# Designing a minibinder against a DUF1795 protein

The starting design is a 78-residue helical minibinder that rests its third and fourth helices against the target, a DUF1795 domain-containing protein from Cyanobacteriota.

Target sequence: MNAPSNWNTYRNPRYSFEFPYPSNWQALPMPENLDGQVFRDPQNPTLEIRGWAKLLETAVSPTTGVNSSSLETQSPTSKGDEIALSQQQNFTTNQGFRGKMQVEIGTQISSMKLTLSQGQVVYNWQGQSQSENFADYYRFFYEIASQYRIPTPEDN

Starting design: MKMTLEELKGLDFESMSKEELIEFIKEQADLQESMGKISRIIGRYLKAQADVPEDRENVVNAANFLVKHVEKVVKANQ

Predicted structure:
């Protein structure tokens, strides 16, 4: 269950958050031009990690009607992929920042999502895989999430 | 060992050691694995979760969450 032997670090140009990823994974753009990056295993295209950040004002729920953020909830995964289990826990990165980790077990796709807030920025990281294999990747995702870094004044 | 839902709800997780809690979770995850396809996925997840280092508080919360999940499954089969 060890991680690959060769790793790179993604650093976001605008928000300066960082996380490691396997050097042979394919970099892909985030959906909806979110500020971040997707990395996908070319040998298992259902296995992905991603990180993004945005300002708190853009992270709030829609107030009325449907807008672009509400369209995220139209369920590209709702057809045949309902959530069978959703569990949230407190999580502290190796850097010492506290956040929330949410695991969702779907009938087809399962994910681990880390959310951290600092100032007006909400930082997100997510690992996902097919549900039947999610347990095999849990430690791999957990260890990457533990190495997620966000900027601090001392780091500058 | 199988426990009824009533027995599960009566457990005092705050009085158990971290090691006892982890063993409880693994035993219940084994039972989940035997209950069908989605339950097998959940049971394997719970075992993987139990194998990473965690604060005792998170392990207590996982045990409580597991009992609530079992209650949901039992009610769904009625």
């Amino acid at each position: 269950m060890n991680a690959p032997s060769n790793w790179n670090t993604y650093r976001n140009p605008r928000y300066s958050f960082e996380f490691p990823y396997p050097s042979n994974w394919q970099a892909l753009p985030m959906p909806e031009n979110l500020d971040g990056q997707v990395f996908r295993d070319p040998q298992n295209p259902t296995l992905e990690i991603r990180g993004w950040a945005k300002l708190l004002e853009t992270a709030v729920s829609p107030t009325t009607g449907v807008n672009s953020s509400s369209l995220e909830t139209q369920s590209p995964t709702s057809k045949g992929d309902e959530i069978a289990l959703s569990q949230q826990q407190n999580f502290t990165t190796n850097q010492g920042f506290r956040g929330k980790m949410q695991v969702e077990i779907g009938t087809q796709i399962s994910s681990m999502k880390l959310t951290l807030s600092q100032g007006q920025v909400v930082y997100n990281w997510q690992g996902q895989s097919q549900s039947e294999n999610f347990a095999d990747y849990y430690r791999f995702f957990y260890e990457i999430a533990s190495q997620y870094r966000i900027p601090t004044p001392e780091d500058n | 060992m199988k426990m009824t839902l009533e027995e599960l709800k009566g457990l005092d997780f705050e009085s158990m050691s971290k090691e006892e809690l982890i063993e409880f979770i693994k035993e219940q995850a084994d039972l989940q694995e035997s209950m069908g396809k989605i339950s097998r996925i959940i049971g394997r997840y719970l075992k993987a979760q139990a194998d990473v280092p965690e604060d005792r508080e998170n392990v207590v919360n996982a045990a409580n969450f597991l009992v609530k999940h079992v209650e949901k499954v039992v009610k769904a089969n009625q």

All structures and outcomes here are computational predictions, with no experiment behind them.

Along binder helix 3, I38 meets target A84, I41 meets S131 and E132, and I42 meets L85. Binder R44 forms a salt bridge with target D136, while binder Y45 lies among target V103, I105, F134 and Y138. Binder A48, Q49 and V52 gather around target Y138. From helix 4, F65 covers the target strand from L85 to Q87.

Each variant makes replacements in the binder and is compared with the baseline, the best design so far.

## Variant 1

What happens with I42A and A48I in helix 3?

Result: Predicted binding is much weaker. A42 no longer reaches target L85, and I48 keeps target Y138 but loses A135. Binder Q49 also loses its hydrogen bonds to target Q87 and Q89. Lost nonpolar contact at 42 and crowding at 48 could each contribute.

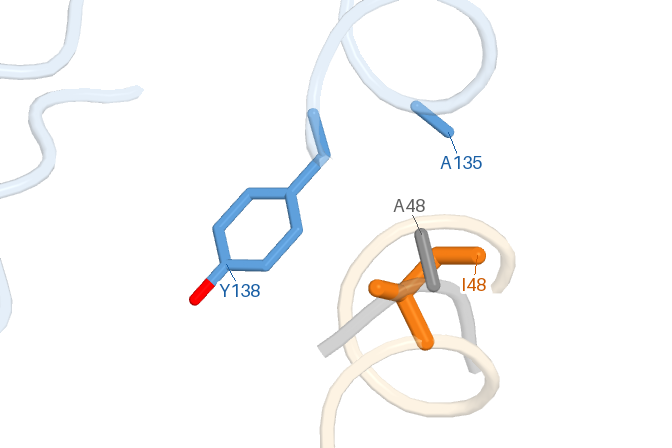
A48I beside target A135 and Y138, with the old side chain gray, the new one orange and target residues blue. In every panel, a dashed line is a polar contact in that particular model; the text follows the consensus of the predictions, so the two can differ.

## Variant 2

How does the design respond to I41N and Q49I, both in helix 3?

Result: The modelled interface deteriorates sharply. N41 gains a hydrogen bond to the backbone of target G106 but loses E132. I49 still touches target Y138, yet its hydrocarbon side chain cannot hydrogen-bond to Q87 or Q89. Binder V52 also loses target Y138 and Y142, suggesting that the helix end sits less snugly.

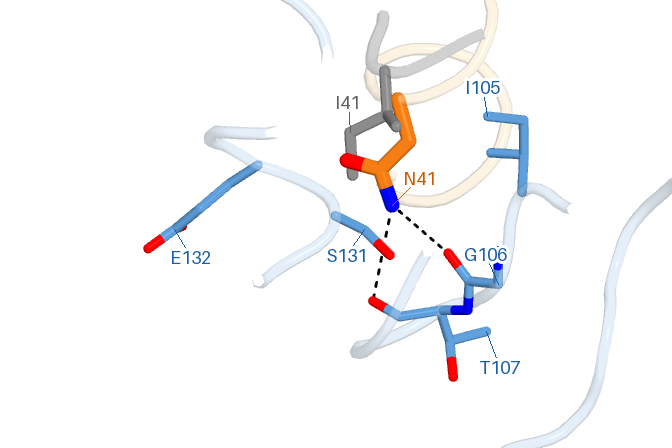
I41N with target G106, S131 and E132.

## Variant 3

What follows from Q49P and D51E, late in helix 3?

Result: Predicted binding is far weaker, and the binder cannot be placed reliably. Q49 had bonded to target Q87 and Q89, and the backbone of D51 to target R139. Proline lacks the amide hydrogen a helix needs, making it the likelier culprit, though neither replacement is tested alone.

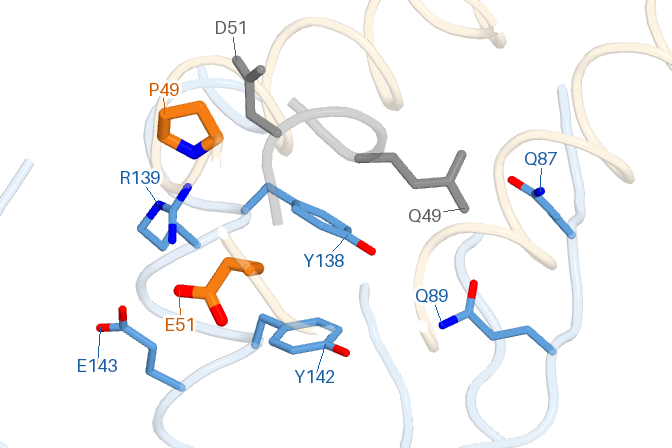
Q49P and D51E laid onto the baseline's pose, near target Q87, Q89, Y138 and R139.

## Variant 4

How do I42L and R44W in helix 3 fare with K72Q in helix 4?

Result: The modelled interface deteriorates greatly, leaving the binder's position uncertain. Tryptophan cannot reproduce R44's salt bridge to target D136, and leucine reshapes the side chain that met target L85. K72 had no lasting contact. Without a trustworthy structure, the cause stays open.

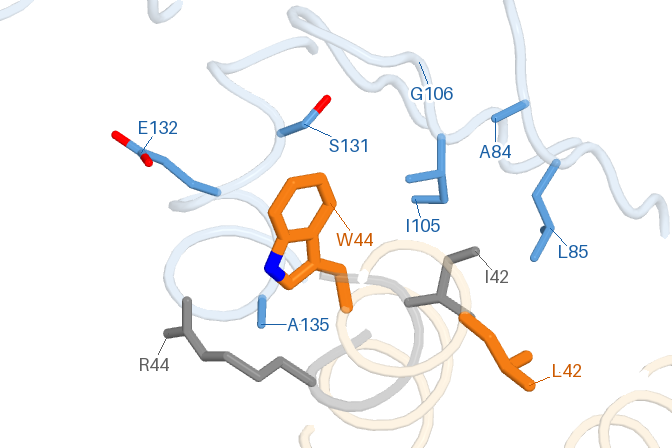
R44W and I42L with target L85, E132 and A135.

## Variant 5

What is the effect of I41R and R44F in helix 3?

Result: Predicted binding is weaker. R41 hydrogen-bonds to the backbone of target G106 and T107 but loses E132. F44 only grazes target A135, giving up arginine's salt bridge to D136 and hydrogen bond to the E132 backbone. Binder Y45 also loses target F134, so the new hydrogen bonds come with disturbed packing.

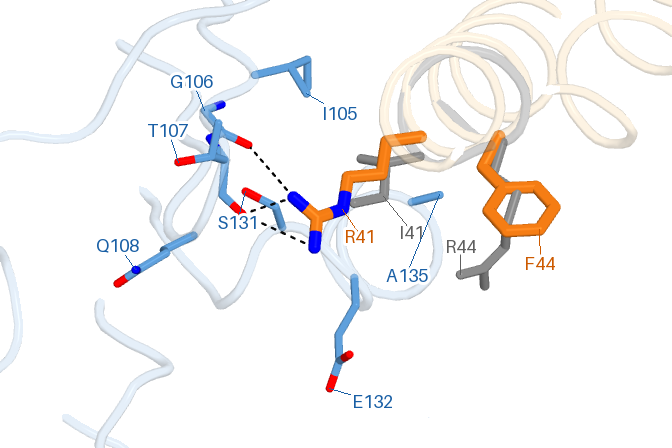
I41R and R44F with target G106, T107, E132 and A135.

## Variant 6

What if R44F is paired with E54S, in the loop after helix 3?

Result: Predicted binding is about the same, and the baseline stays. F44 again loses arginine's polar contacts, and S54 gives up E54's hydrogen bonds to target Q89 and Y142. These exposed interactions appear dispensable, perhaps because water can replace them. The comparison points to I41R as the main cost in variant 5.

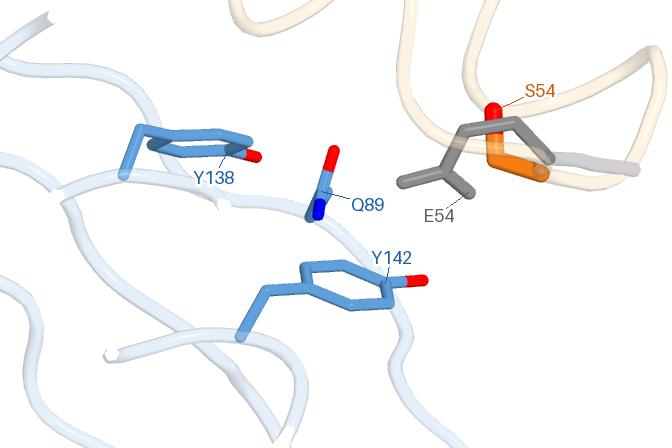
E54S near target Q89, Y138 and Y142.

## Variant 7

What comes of I41S in helix 3 and E54W in the loop?

Result: The modelled interface deteriorates. S41 trades isoleucine's packing against target S131 and E132 for a hydrogen bond to the S131 backbone. W54 merely brushes target Q89. Since variant 6 tolerates losing E54, suspicion falls on the smaller, polar residue at 41, although tryptophan may carry its own cost.

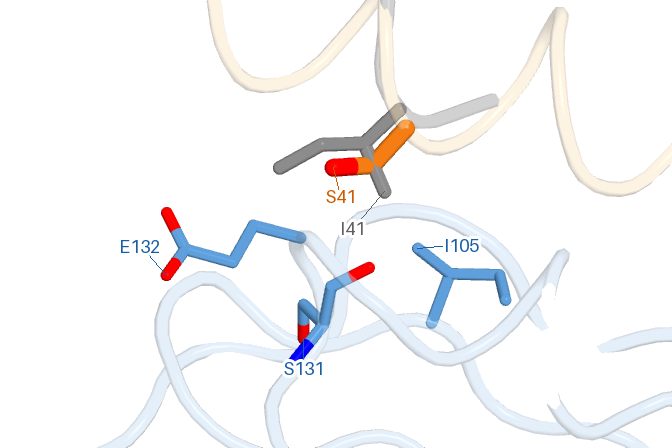
I41S with target I105, S131 and E132.

## Variant 8

How do the helix 3 neighbours R44T and Y45W perform?

Result: Predicted binding weakens. W45 keeps tyrosine's hydrophobic partners, target V103, I105, F134 and Y138, but loses the hydrogen bond to Q87. T44 makes only slight contact with target A135. Because R44 can be spared in variant 6, the likelier explanation is that this pocket suits tyrosine's size and hydroxyl.

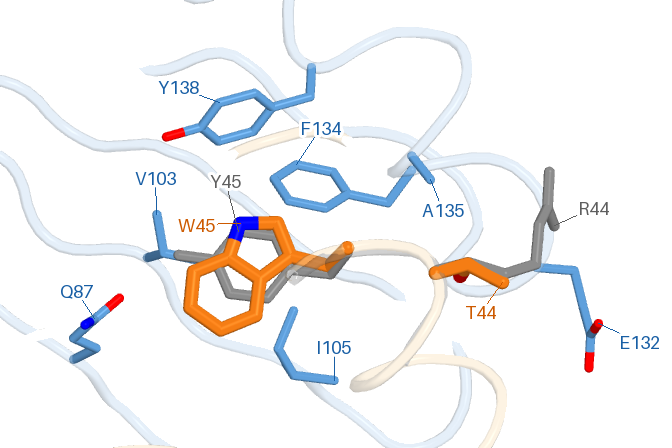
Y45W and R44T with target Q87, V103, I105, F134, A135 and Y138.

## Variant 9

What do A48Y in helix 3 and H69Y in helix 4 do?

Result: The modelled interface deteriorates markedly. Y48 retains target A135 and Y138, and Y69 reaches target L85. However, binder D51 and E54 lose their hydrogen bonds to target R139 and Y142, respectively. Together with variant 1, this suggests that bulk at 48 interferes with the close approach of the two proteins' helices.

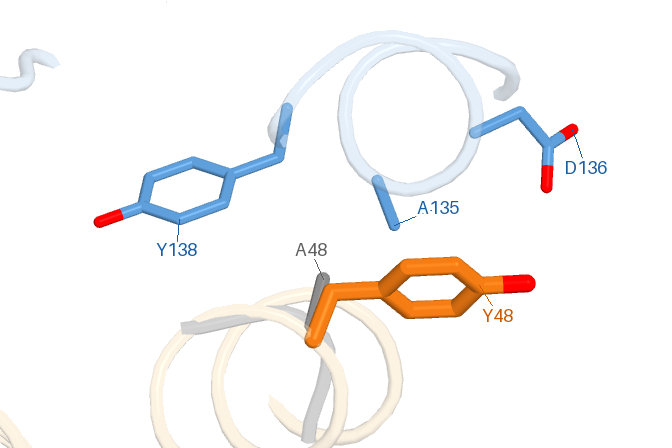
A48Y with target A135, D136 and Y138.

## Variant 10

Where do Q49N in helix 3 and F65L in helix 4 lead?

Result: Predicted binding is stronger, and this becomes the baseline. The shorter amide of N49 hydrogen-bonds to target Y138 instead of Q87 and Q89. L65 keeps target L85 and Q87 while releasing S86. Binder Y45 gains target L85, and binder N58 gains target Q89. The smaller side chains may let the helices settle closer, but their contributions cannot be separated.

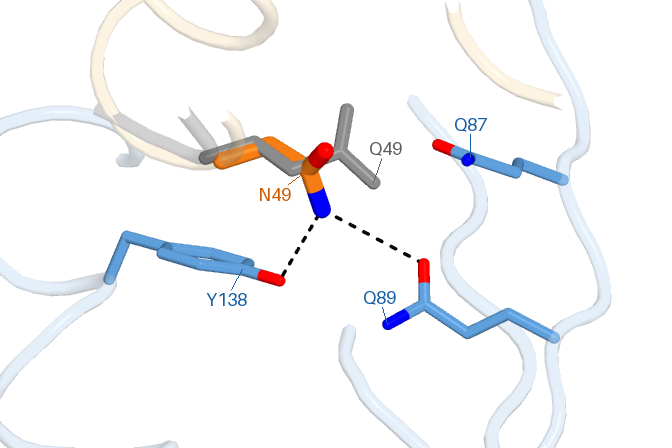
Q49N with target Q87, Q89 and Y138.

## Variant 11

What changes with D55Q in the loop and N61T in helix 4?

Result: Predicted binding is much weaker, with no dependable placement of the binder. Neither original residue holds a persistent target contact in this comparison, so the contacts do not explain the loss. A disturbed loop or helix is possible, since β-branched threonine is a poor helix former.

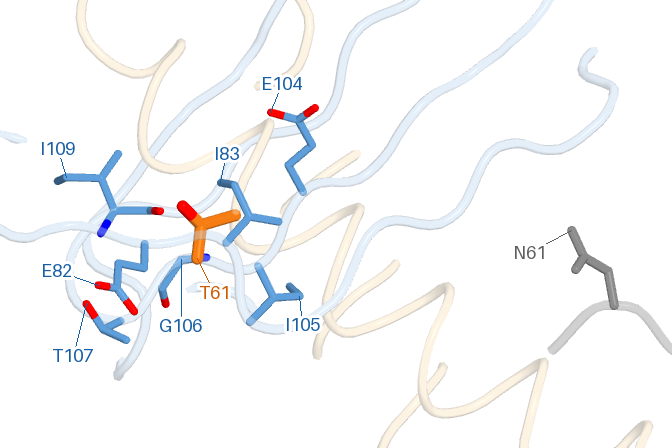
N61T laid onto the baseline's pose, with target E82, I83, I105 and T107.

## Variant 12

How does the interface take P53E in the loop and N58T in helix 4?

Result: The modelled interface is essentially unchanged in quality, so the baseline stands. E53 bonds to target Q89 and Y142, where proline had a backbone bond to Y142. T58 has only a faint contact with Q89, and binder R44 loses its bonds to target E132 and D136. Polar gains and losses may roughly cancel.

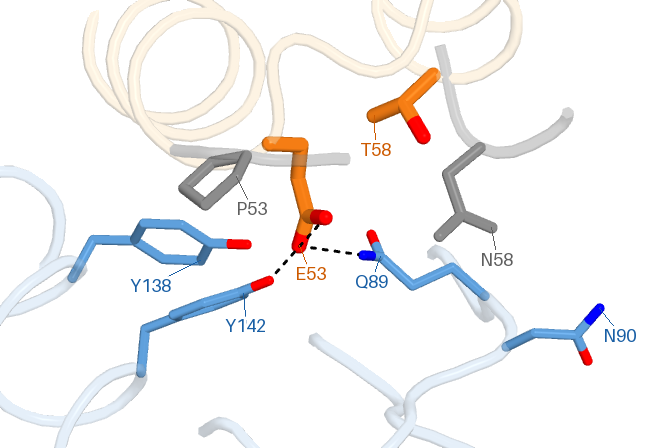
N58T and P53E with target Q89, N90 and Y142.

## Variant 13

What results from I41T and N49S in helix 3?

Result: Predicted binding becomes far weaker. T41 keeps target S131 but loses E132. S49 still touches target Y138 but lacks asparagine's hydrogen bond to it, perhaps because serine is too short. Either loss could matter, and every variant that puts a polar residue at 41 has fared worse.

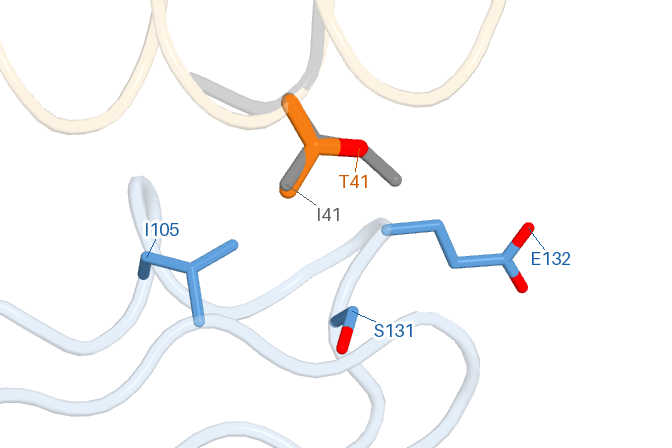
I41T with target I105, S131 and E132.

## Variant 14

What about P53A in the loop and V70I in helix 4?

Result: The modelled interface improves, and both replacements are carried forward. The contacts offer no explanation: A53 loses proline's backbone bond to target Y142, binder E54 loses its bond to target Q89, and position 70 stays off the target. A more relaxed loop or better packing within the binder might be responsible.

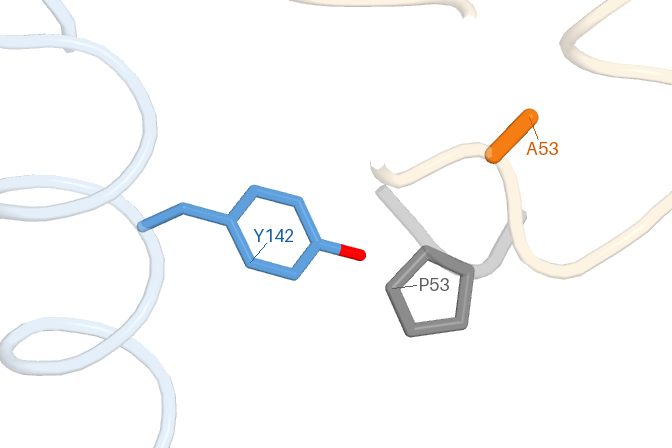
P53A near target Y142.

## Variant 15

How do I38Q and I42N in helix 3 compare with the baseline?

Result: Predicted binding is considerably weaker. Q38 keeps isoleucine's contacts with target A84 and T107. N42 keeps target L85 but loses A84, and binder N61 loses a hydrogen bond to the backbone of target Q88. Placing a polar amide against the nonpolar L85 is a plausible cost.

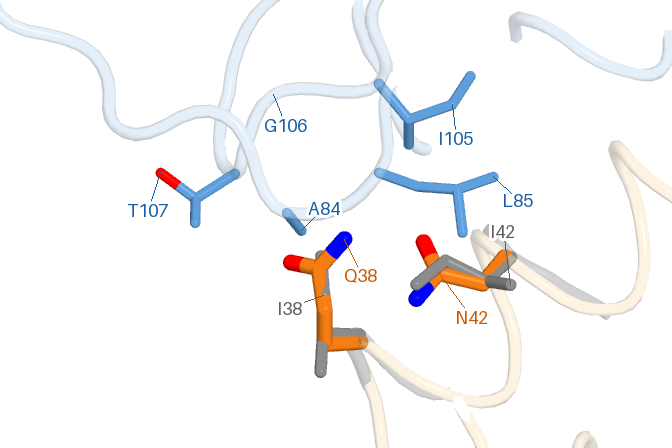
I38Q and I42N with target A84, L85 and T107.

## Variant 16

What happens when E33L in helix 2 joins I38E and I42V in helix 3?

Result: Predicted binding is stronger, making this the new baseline. V42 loses target A84 but keeps a nonpolar, β-branched side chain against L85. Binder L46 now reaches L85 too, and binder Y45 and E57 gain hydrogen bonds to target Q89 and N90, respectively. L33 stays off the target. E38 keeps target A84, loses T107 and sits near the like-charged E82, so the gain may come despite it. No single replacement can be credited.

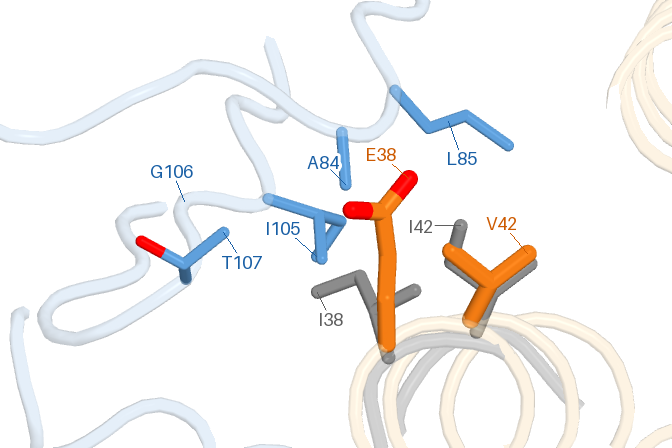
I38E and I42V with target A84, L85 and T107.

## The final design

Variant 16 is the best overall, with a confidently modelled interface and much stronger predicted binding than the start. It carries E33L, I38E, I42V, Q49N, P53A, F65L and V70I.

Final sequence: MKMTLEELKGLDFESMSKEELIEFIKEQADLQLSMGKESRIVGRYLKANADVAEDRENVVNAANLLVKHIEKVVKANQ

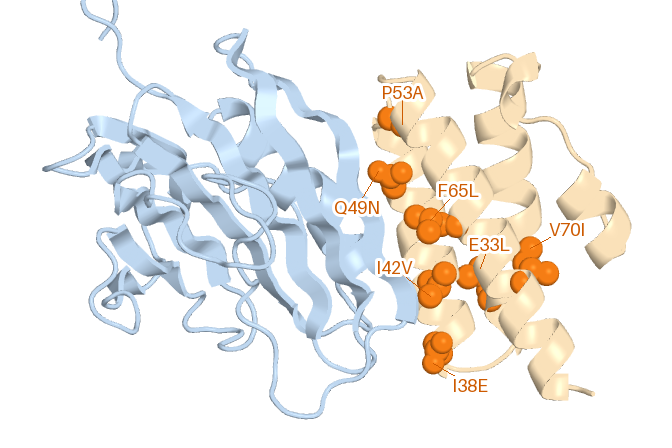
The final complex, with the target pale blue, the binder pale orange and side chains that differ from the start as orange spheres.

## What this target wants

Because replacements always come in groups, these preferences are inferences. The predictions favor a binder whose helix 3 carries the interface, with tyrosine at 45 filling the pocket of target V103, I105, F134 and Y138 while bonding to Q87 and Q89. They favor a small alanine at 48 against target A135 and Y138, an amide at 49, with asparagine in the best design, and valine at 52 against target Y138 and Y142.

Target L85 is best served by nonpolar neighbours: valine or isoleucine at binder position 42, and leucines at 46 and 65. Isoleucine remains preferred at 41. Polar binder residues E57, N58 and N61 line the target strand from Q87 to N90. There is more latitude at binder positions 38, 44, 53 and 54, and the salt bridge to target D136 appears optional.

The predictions argue against bulk at 48, tryptophan at 45, proline, isoleucine or serine at 49, alanine or asparagine at 42, and polar residues at 41, even those that add hydrogen bonds.